# Changing a minibinder against a Bacillus DUF1878 family protein

The target is a DUF1878 family protein from Bacillus.

Target sequence: MEELYMENKALLDEIEQLKQQVAHLTFKQNLLFTNGSVERLVFDYDLTQIQFTQIMDLMDEYRKMIGEGKQVSHHEFEMQINAIVPDHGYHFAEAITYAFWENKRWEEVFNELYRGMEKYKYVKREI

Starting binder sequence: MSEEEEEAIERLEAILDRYVNFGPLVSRKEVEHVIEKYGSVKNPEAQRLARELRRALEENAAQ

A model of the two together, with the target as the first chain:
């Protein structure tokens, strides 16, 4: 009885691990199928769904702070992104924020943190 | 139809499609923001899309 219980628990744990693997593969498949600039970055940098969700939550926080008239810092933003995706933060934060802006997502974050930089003075989004 | 109404329909429809088909690729708060910003636009299609989007949010919250 106790031996059978432990064997069943091990099988249930394995089933749970397989479900997690399927979910992760499904996430990667959706990134490739969507093939947008945001999703390409997430795929190329090998982000997990949890990491991507954390980045989107941070974007929501910055949208809120900007809407409330609070000052925001691209240096602090980049440190927070680096905490979510270590070893990729320096250019990744700017790159994914720009990709969001291209797709009309969290536009105010790019506009507040990056739009004023010299490299973006000729960047326009038409129609 | 006004530019405001056209934009509301476009934004609500686009995020509804993305959220239903690719839920993990969209923030719940992003969806809520679009509903709040565009859901009060006086246009029947925009209001219908906003209601459908709220329903999708409630279904995913149960999971």
């Amino acid at each position: 009885m106790e031996e059978l219980y432990m064997e069943n628990k091990a099988l249930l744990d394995e089933i749970e691990q397989l479900k997690q693997q399927v979910a992760h593969l499904t996430f990667k498949q959706n990134l490739l199928f969507t093939n947008g600039s945001v999703e390409r970055l997430v795929f190329d940098y090998d982000l997990t769904q949890i990491q991507f969700t954390q980045i989107m939550d941070l974007m929501d926080e910055y949208r809120k702070m900007i809407g409330e008239g609070k000052q925001v810092s691209h240096h602090e933003f980049e440190m927070q992104i680096n905490a979510i995706v270590p070893d990729h933060g320096y250019h990744f934060a700017e790159a994914i924020t720009y990709a969001f802006w291209e797709n009309k997502r969290w536009e105010e974050v790019f506009n507040e943190l990056y739009r004023g930089m010299e490299k973006y003075k000729y960047v326009k989004r038409e129609i | 139809m006004s530019e405001e109404e056209e934009e509301a329909i476009e934004r609500l429809e686009a995020i509804l499609d993305r959220y239903v088909n690719f839920g993990p690729l969209v923030s719940r708060k992003e969806v809520e923001h679009v509903i709040e910003k565009y859901g009060s636009v006086k246009n029947p299609e925009a209001q219908r899309l906003a209601r459908e989007l709220r329903r999708a949010l409630e279904e995913n919250a149960a999971q």

Every structure here is predicted, and every effect on binding is judged by computation from those structures rather than measured.

## Candidate 1

Is the starting binder improved by p.Glu30Lys? It appears not; predicted binding worsens greatly.

Glu30, on the binder's second helix, forms a salt bridge with target Arg105 and rests against target Trp106. With lysine there, the binder cannot be placed reliably on the target. Reversing the charge probably turns attraction to Arg105 into repulsion. The starting binder remains the parent sequence, on which the next change is made.

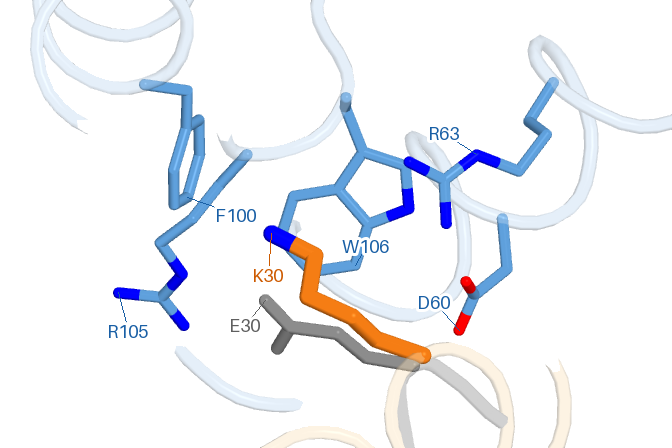
The p.Glu30Lys variant is laid onto the parent's pose, with the old side chain gray, the new one orange, and target residues including Arg105 and Trp106 blue. Only one of the repeated predictions is pictured each time, with dashes for its possible hydrogen bonds; only those that persist from model to model count as bonds in the text.

## Candidate 2

Is the p.Phe22His variant a weaker or stronger partner for the target? Apparently neither; predicted binding is about the same.

In the binder's loop, Phe22 lies against target Asn30 and Phe33. Histidine keeps these contacts and adds a backbone hydrogen bond with Asn30, while binder Arg18 meets target Thr34. Either flat ring seems to serve here. The parent sequence keeps Phe22.

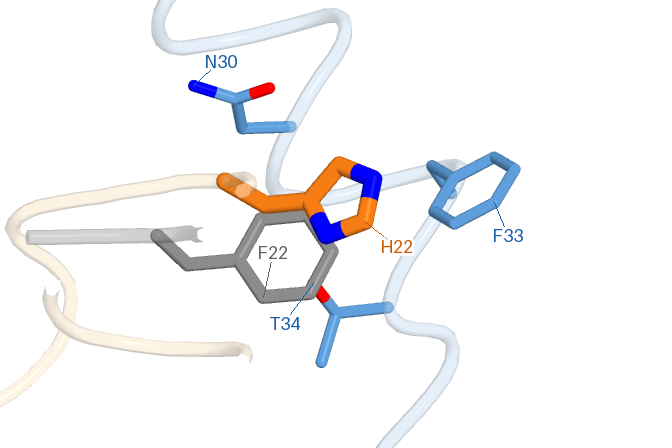
The p.Phe22His change is shown with target Asn30, Phe33 and Thr34.

## Candidate 3

Does p.Leu25Ile damage the interface? Yes, binding is predicted to suffer.

Binder Leu25, also in the loop, nestles against target Phe27, Asn30 and Phe52, and its backbone hydrogen-bonds to target Arg105. The isoleucine variant gives no dependable model of the complex. Isoleucine is similarly hydrophobic but branches at the beta carbon, next to the backbone, so shape is the likely problem. The change is dropped.

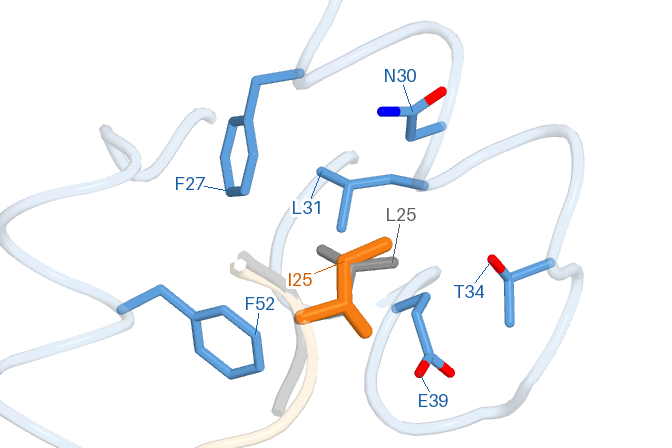
The p.Leu25Ile change is shown with target Phe27, Asn30, Leu31 and Phe52.

## Candidate 4

Do p.Glu10Gln and p.Leu25Phe together favour binding or disfavour it? They favour it strongly, the prediction says.

On the binder's first helix, Glu10 only grazes target Lys104, whereas Gln10 hydrogen-bonds to it. Phe25 keeps the leucine's contacts and also reaches target Leu31 and Glu39. Elsewhere, binder Arg18 settles against target Arg105, and binder Arg11 comes near the similarly charged target Arg125.

The larger ring may fill this mostly hydrophobic patch better, and the hydrogen bond may help, but neither change can be credited alone. Both enter the parent sequence.

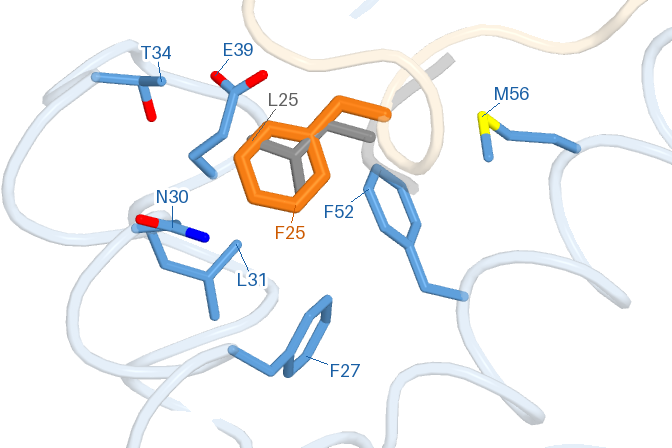
The p.Leu25Phe change is shown with target Phe27, Leu31, Glu39 and Phe52.

## Candidate 5

Should you prioritize p.Phe25Met when choosing which binders to make? Yes; predicted binding rises.

Like the ring it replaces, Met25 touches target Phe27, Leu31, Glu39 and Phe52 and keeps the backbone bond to Arg105. It gives up target Asn30, while binder Ser27 gains contact with target Met56. A flexible, unbranched side chain may let the loop settle more comfortably. Met25 is carried forward alongside Gln10.

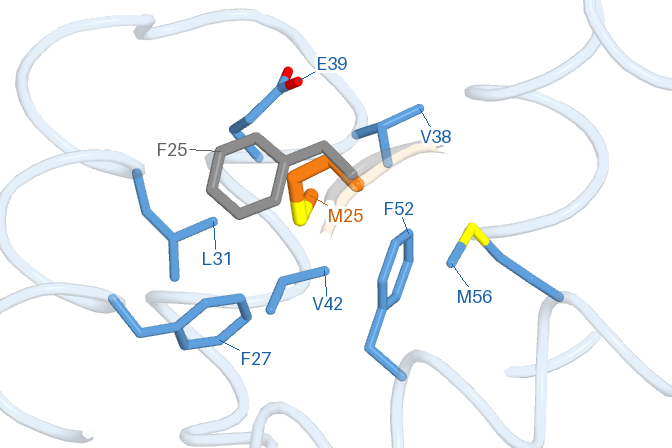
The p.Phe25Met change is shown with target Phe27, Leu31, Glu39, Phe52 and Met56.

## Candidate 6

What verdict describes the predicted effect of p.His33Glu on binding? Decline, and a large one.

His33, on the binder's second helix, leans on target Arg63, and glutamate makes a salt bridge there instead. Binder Arg18, Pro24 and Met25 also gain contacts, with target Glu39, Gln49 and Asn30 respectively. However, binder Arg11 loses its hydrogen bond and packing with target Lys104 and its salt bridge to target Glu107.

The binder may shift in a way that costs more at Arg11 than it gains elsewhere. His33 stays.

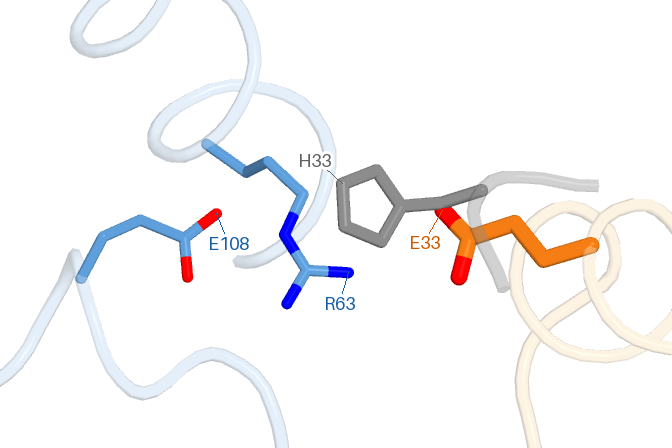
The p.His33Glu change is shown with target Arg63 and Glu108.

## Candidate 7

Is the binder improved by p.Glu6Lys? It appears not; predicted binding hardly moves.

Position 6 lies on the binder's first helix, and neither glutamate nor lysine makes lasting contact with the target. That probably explains why this charge reversal is tolerated. The parent sequence is unchanged.

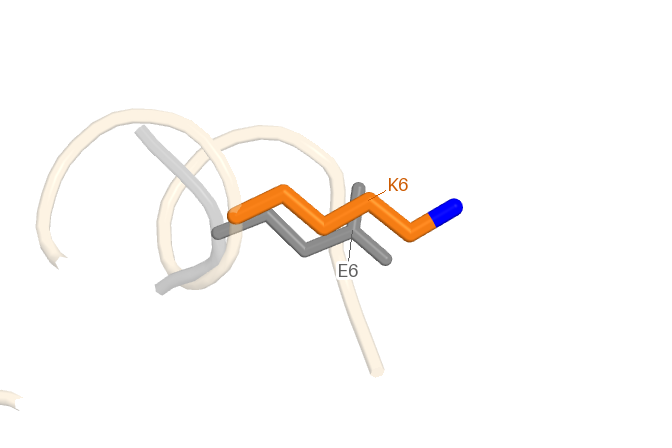
The p.Glu6Lys change is shown, with no target residue near enough to draw.

## Candidate 8

Is the variant carrying p.Met25Gly and p.Glu30Lys a weaker or stronger partner? Much weaker, according to the prediction.

Glycine removes the binder side chain that lies against target Phe27, Leu31, Glu39 and Phe52, and lysine replaces the partner of target Arg105. No trustworthy binding arrangement emerges. The lysine was already very damaging in candidate 1 and could account for this result, so the pair says little about glycine. Neither change is kept.

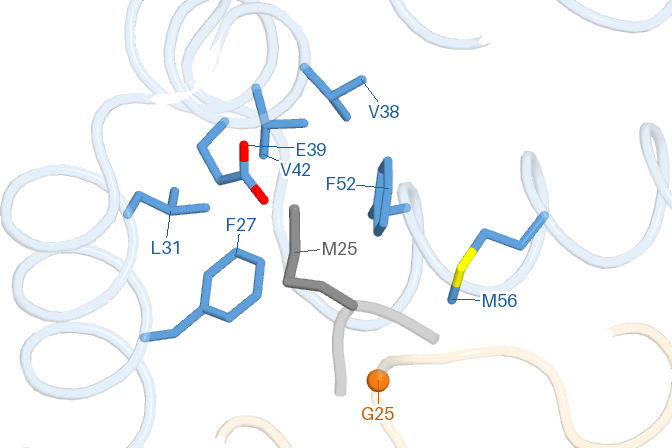
The p.Met25Gly change is laid onto the parent's pose, beside target Phe27, Leu31, Glu39 and Phe52.

## Candidate 9

Does p.Arg11Gln damage the interface? Yes, binding is expected to suffer badly.

From the binder's first helix, Arg11 lies along target Lys104, hydrogen-bonds to its backbone and forms a salt bridge with target Glu107. The shorter, neutral glutamine merely brushes target Asn103 and Lys104. Binder Arg18 and Ser27 also lose their packing against target Arg105 and Met56 respectively.

New salt bridges, from binder Glu7 to target Lys104 and binder Arg18 to target Glu39, apparently do not compensate. Arginine's reach and charge seem valuable here despite the nearby target Arg125, and Arg11 stays.

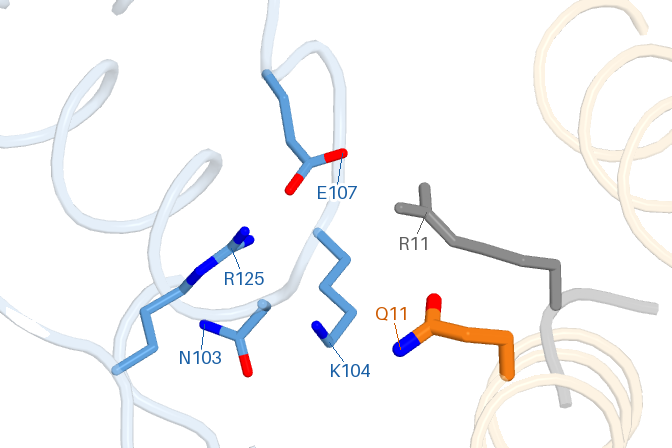
The p.Arg11Gln change is shown with target Asn103, Lys104, Glu107 and Arg125.

## Candidate 10

Do p.Pro24His and p.Glu30Tyr together favour binding or disfavour it? They disfavour it heavily in the model.

In the parent sequence, the loop's Pro24 touches target Gln49, and Glu30 engages target Arg105 and Trp106. The variant has no reliable placement from which to read new contacts. Tyrosine cannot supply the salt bridge, and histidine may loosen the loop, but their shares of the loss cannot be separated. Both are discarded.

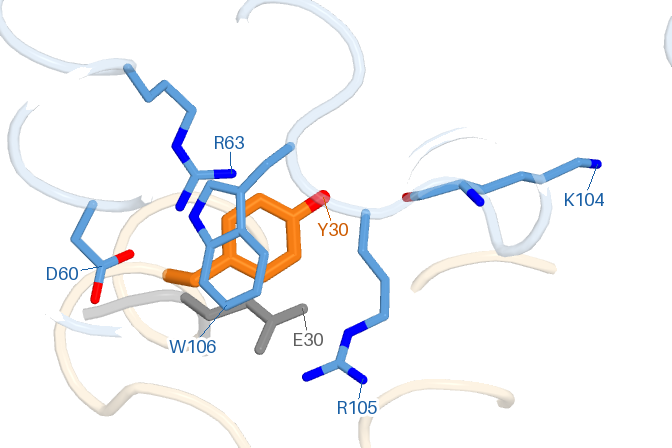
The p.Glu30Tyr change is laid onto the parent's pose, beside target Asp60, Arg63, Arg105 and Trp106.

## Candidate 11

Should you prioritize p.Lys29Arg? There is no particular reason to; computed binding is essentially unchanged.

Lys29, on the binder's second helix, sits against target Asp60, and arginine does the same. Either long, positive side chain seems to suit this acidic neighbour. The parent sequence keeps lysine.

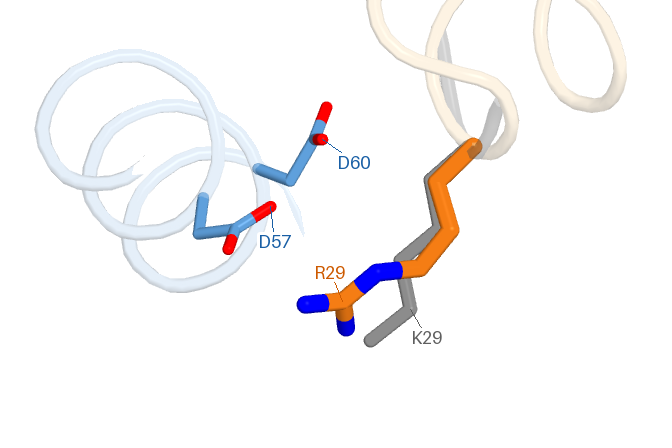
The p.Lys29Arg change is shown with target Asp57 and Asp60.

## Candidate 12

What is the predicted binding consequence of p.Val26Gln? Decline, and a steep one.

Val26, in the binder's loop, makes only glancing contact with target Met56 and Arg105, yet the glutamine variant yields no convincing complex. The contacts do not explain so large a loss; perhaps valine helps hold the loop in shape. Val26 is retained.

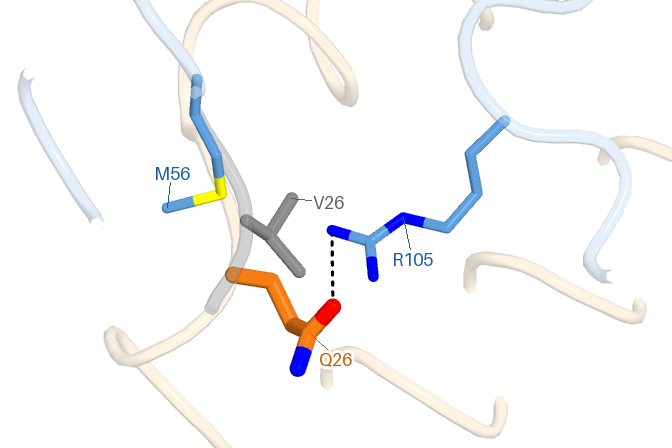
The p.Val26Gln change is shown with target Met56 and Arg105.

## Candidate 13

Is the binder improved by p.Met25Gly alone? It appears not; predicted binding stays about level.

Gly25 loses methionine's packing against target Phe27, Leu31, Glu39 and Phe52 but preserves the backbone hydrogen bond to target Arg105. The contacts leave it unclear why this costs so little, though glycine's backbone freedom might offset the loss. The result points to binder Lys30 as the main problem in candidate 8. The parent sequence keeps Met25.

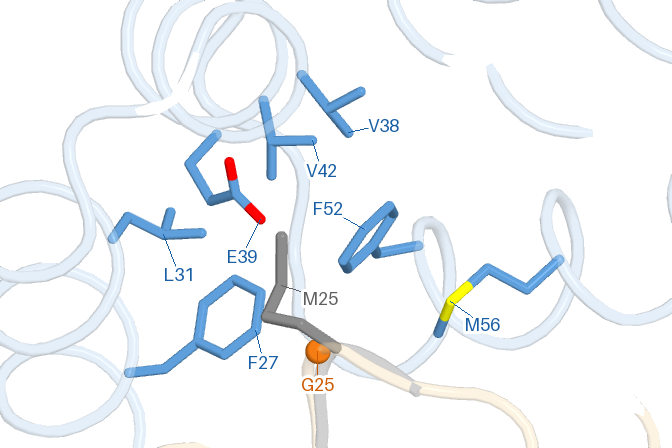
The p.Met25Gly change is shown with target Phe27, Leu31, Glu39 and Phe52.

## Candidate 14

Is the p.Met25Thr variant a weaker or stronger partner? Far weaker, it appears from the model.

Of methionine's contacts, Thr25 retains only target Phe52 and the backbone bond to target Arg105. Binder Arg11 also comes close to the positive charge of target Lys104.

Lost packing alone is a poor explanation, since glycine is tolerated. Threonine, like isoleucine, is beta-branched, which suggests that bulk beside the backbone strains this loop. Its hydroxyl may also suit the hydrophobic patch poorly. The change is dropped.

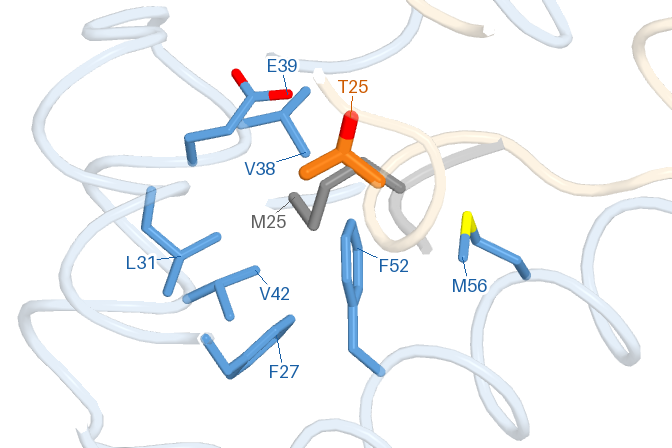
The p.Met25Thr change is shown with target Phe27, Leu31, Glu39 and Phe52.

## Candidate 15

Does p.Glu30Gln damage the interface? Yes, predicted binding suffers severely.

Glutamine is nearly the same size as the binder glutamate that meets target Arg105 and Trp106, but it has no charge, and the variant cannot be positioned with confidence. This is the clearest sign that the negative charge itself matters. Glu30 stays.

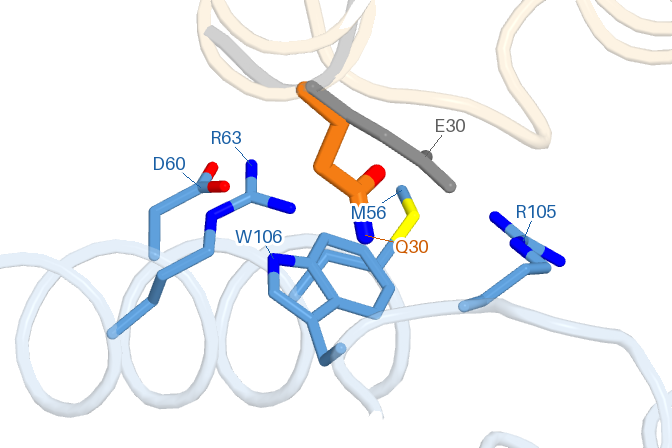
The p.Glu30Gln variant is laid onto the parent's pose, beside target Arg63, Arg105 and Trp106.

## Candidate 16

Does p.Gly23Pro favour binding or disfavour it? It is predicted to favour it.

Neither glycine nor proline at this binder loop position touches the target consistently, so direct contact does not explain the gain. Proline restricts the backbone and may hold the loop in a shape suited to binding. In the new model, neighbouring binder Phe22 lies against target Phe27, Asn30 and Leu31, and binder Pro24 against target Phe27 and Gln49. The change is kept.

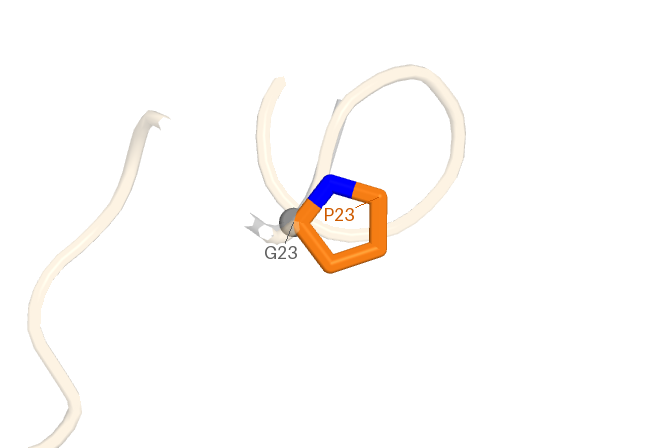
The p.Gly23Pro change is shown, with no target residue near enough to draw.

## The resulting binder

Candidate 16 is the best design overall, with far better predicted binding than the start and a confidently modelled interface. Relative to the start, it carries p.Glu10Gln, p.Gly23Pro and p.Leu25Met.

Final binder sequence: MSEEEEEAIQRLEAILDRYVNFPPMVSRKEVEHVIEKYGSVKNPEAQRLARELRRALEENAAQ

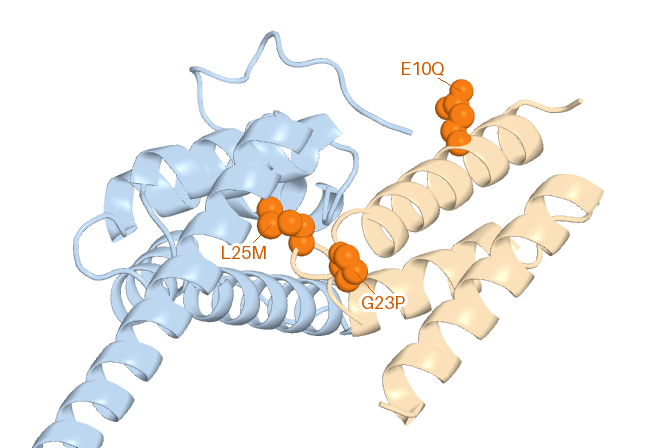
The whole final complex is shown with the target pale blue, the binder pale orange, and the side chains that differ from the start as orange spheres.

## What this target wants from a binder

The predictions favour charged anchors on the binder's helices: glutamate at 30 for target Arg105 and Trp106, and arginine at 11 for target Lys104 and Glu107. Facing target Arg63, binder position 33 does much better with histidine than glutamate. Target Asp60 accepts lysine or arginine at binder position 29 and also hydrogen-bonds to binder Ser27, which is not varied here.

In the binder's loop, the predictions favour proline at 23, valine at 26, and phenylalanine or histidine at 22. Position 25 bonds through its backbone to target Arg105, and methionine there fits the patch around target Phe27, Leu31 and Phe52, although glycine does about as well. The separate contributions of binder Gln10 and Pro24 remain unknown.

On these predictions, avoid beta-branched residues at binder position 25, glutamine at 11 or 26, and loss of the negative charge at 30. Be wary, too, of any new salt bridge that comes at the cost of an existing anchor.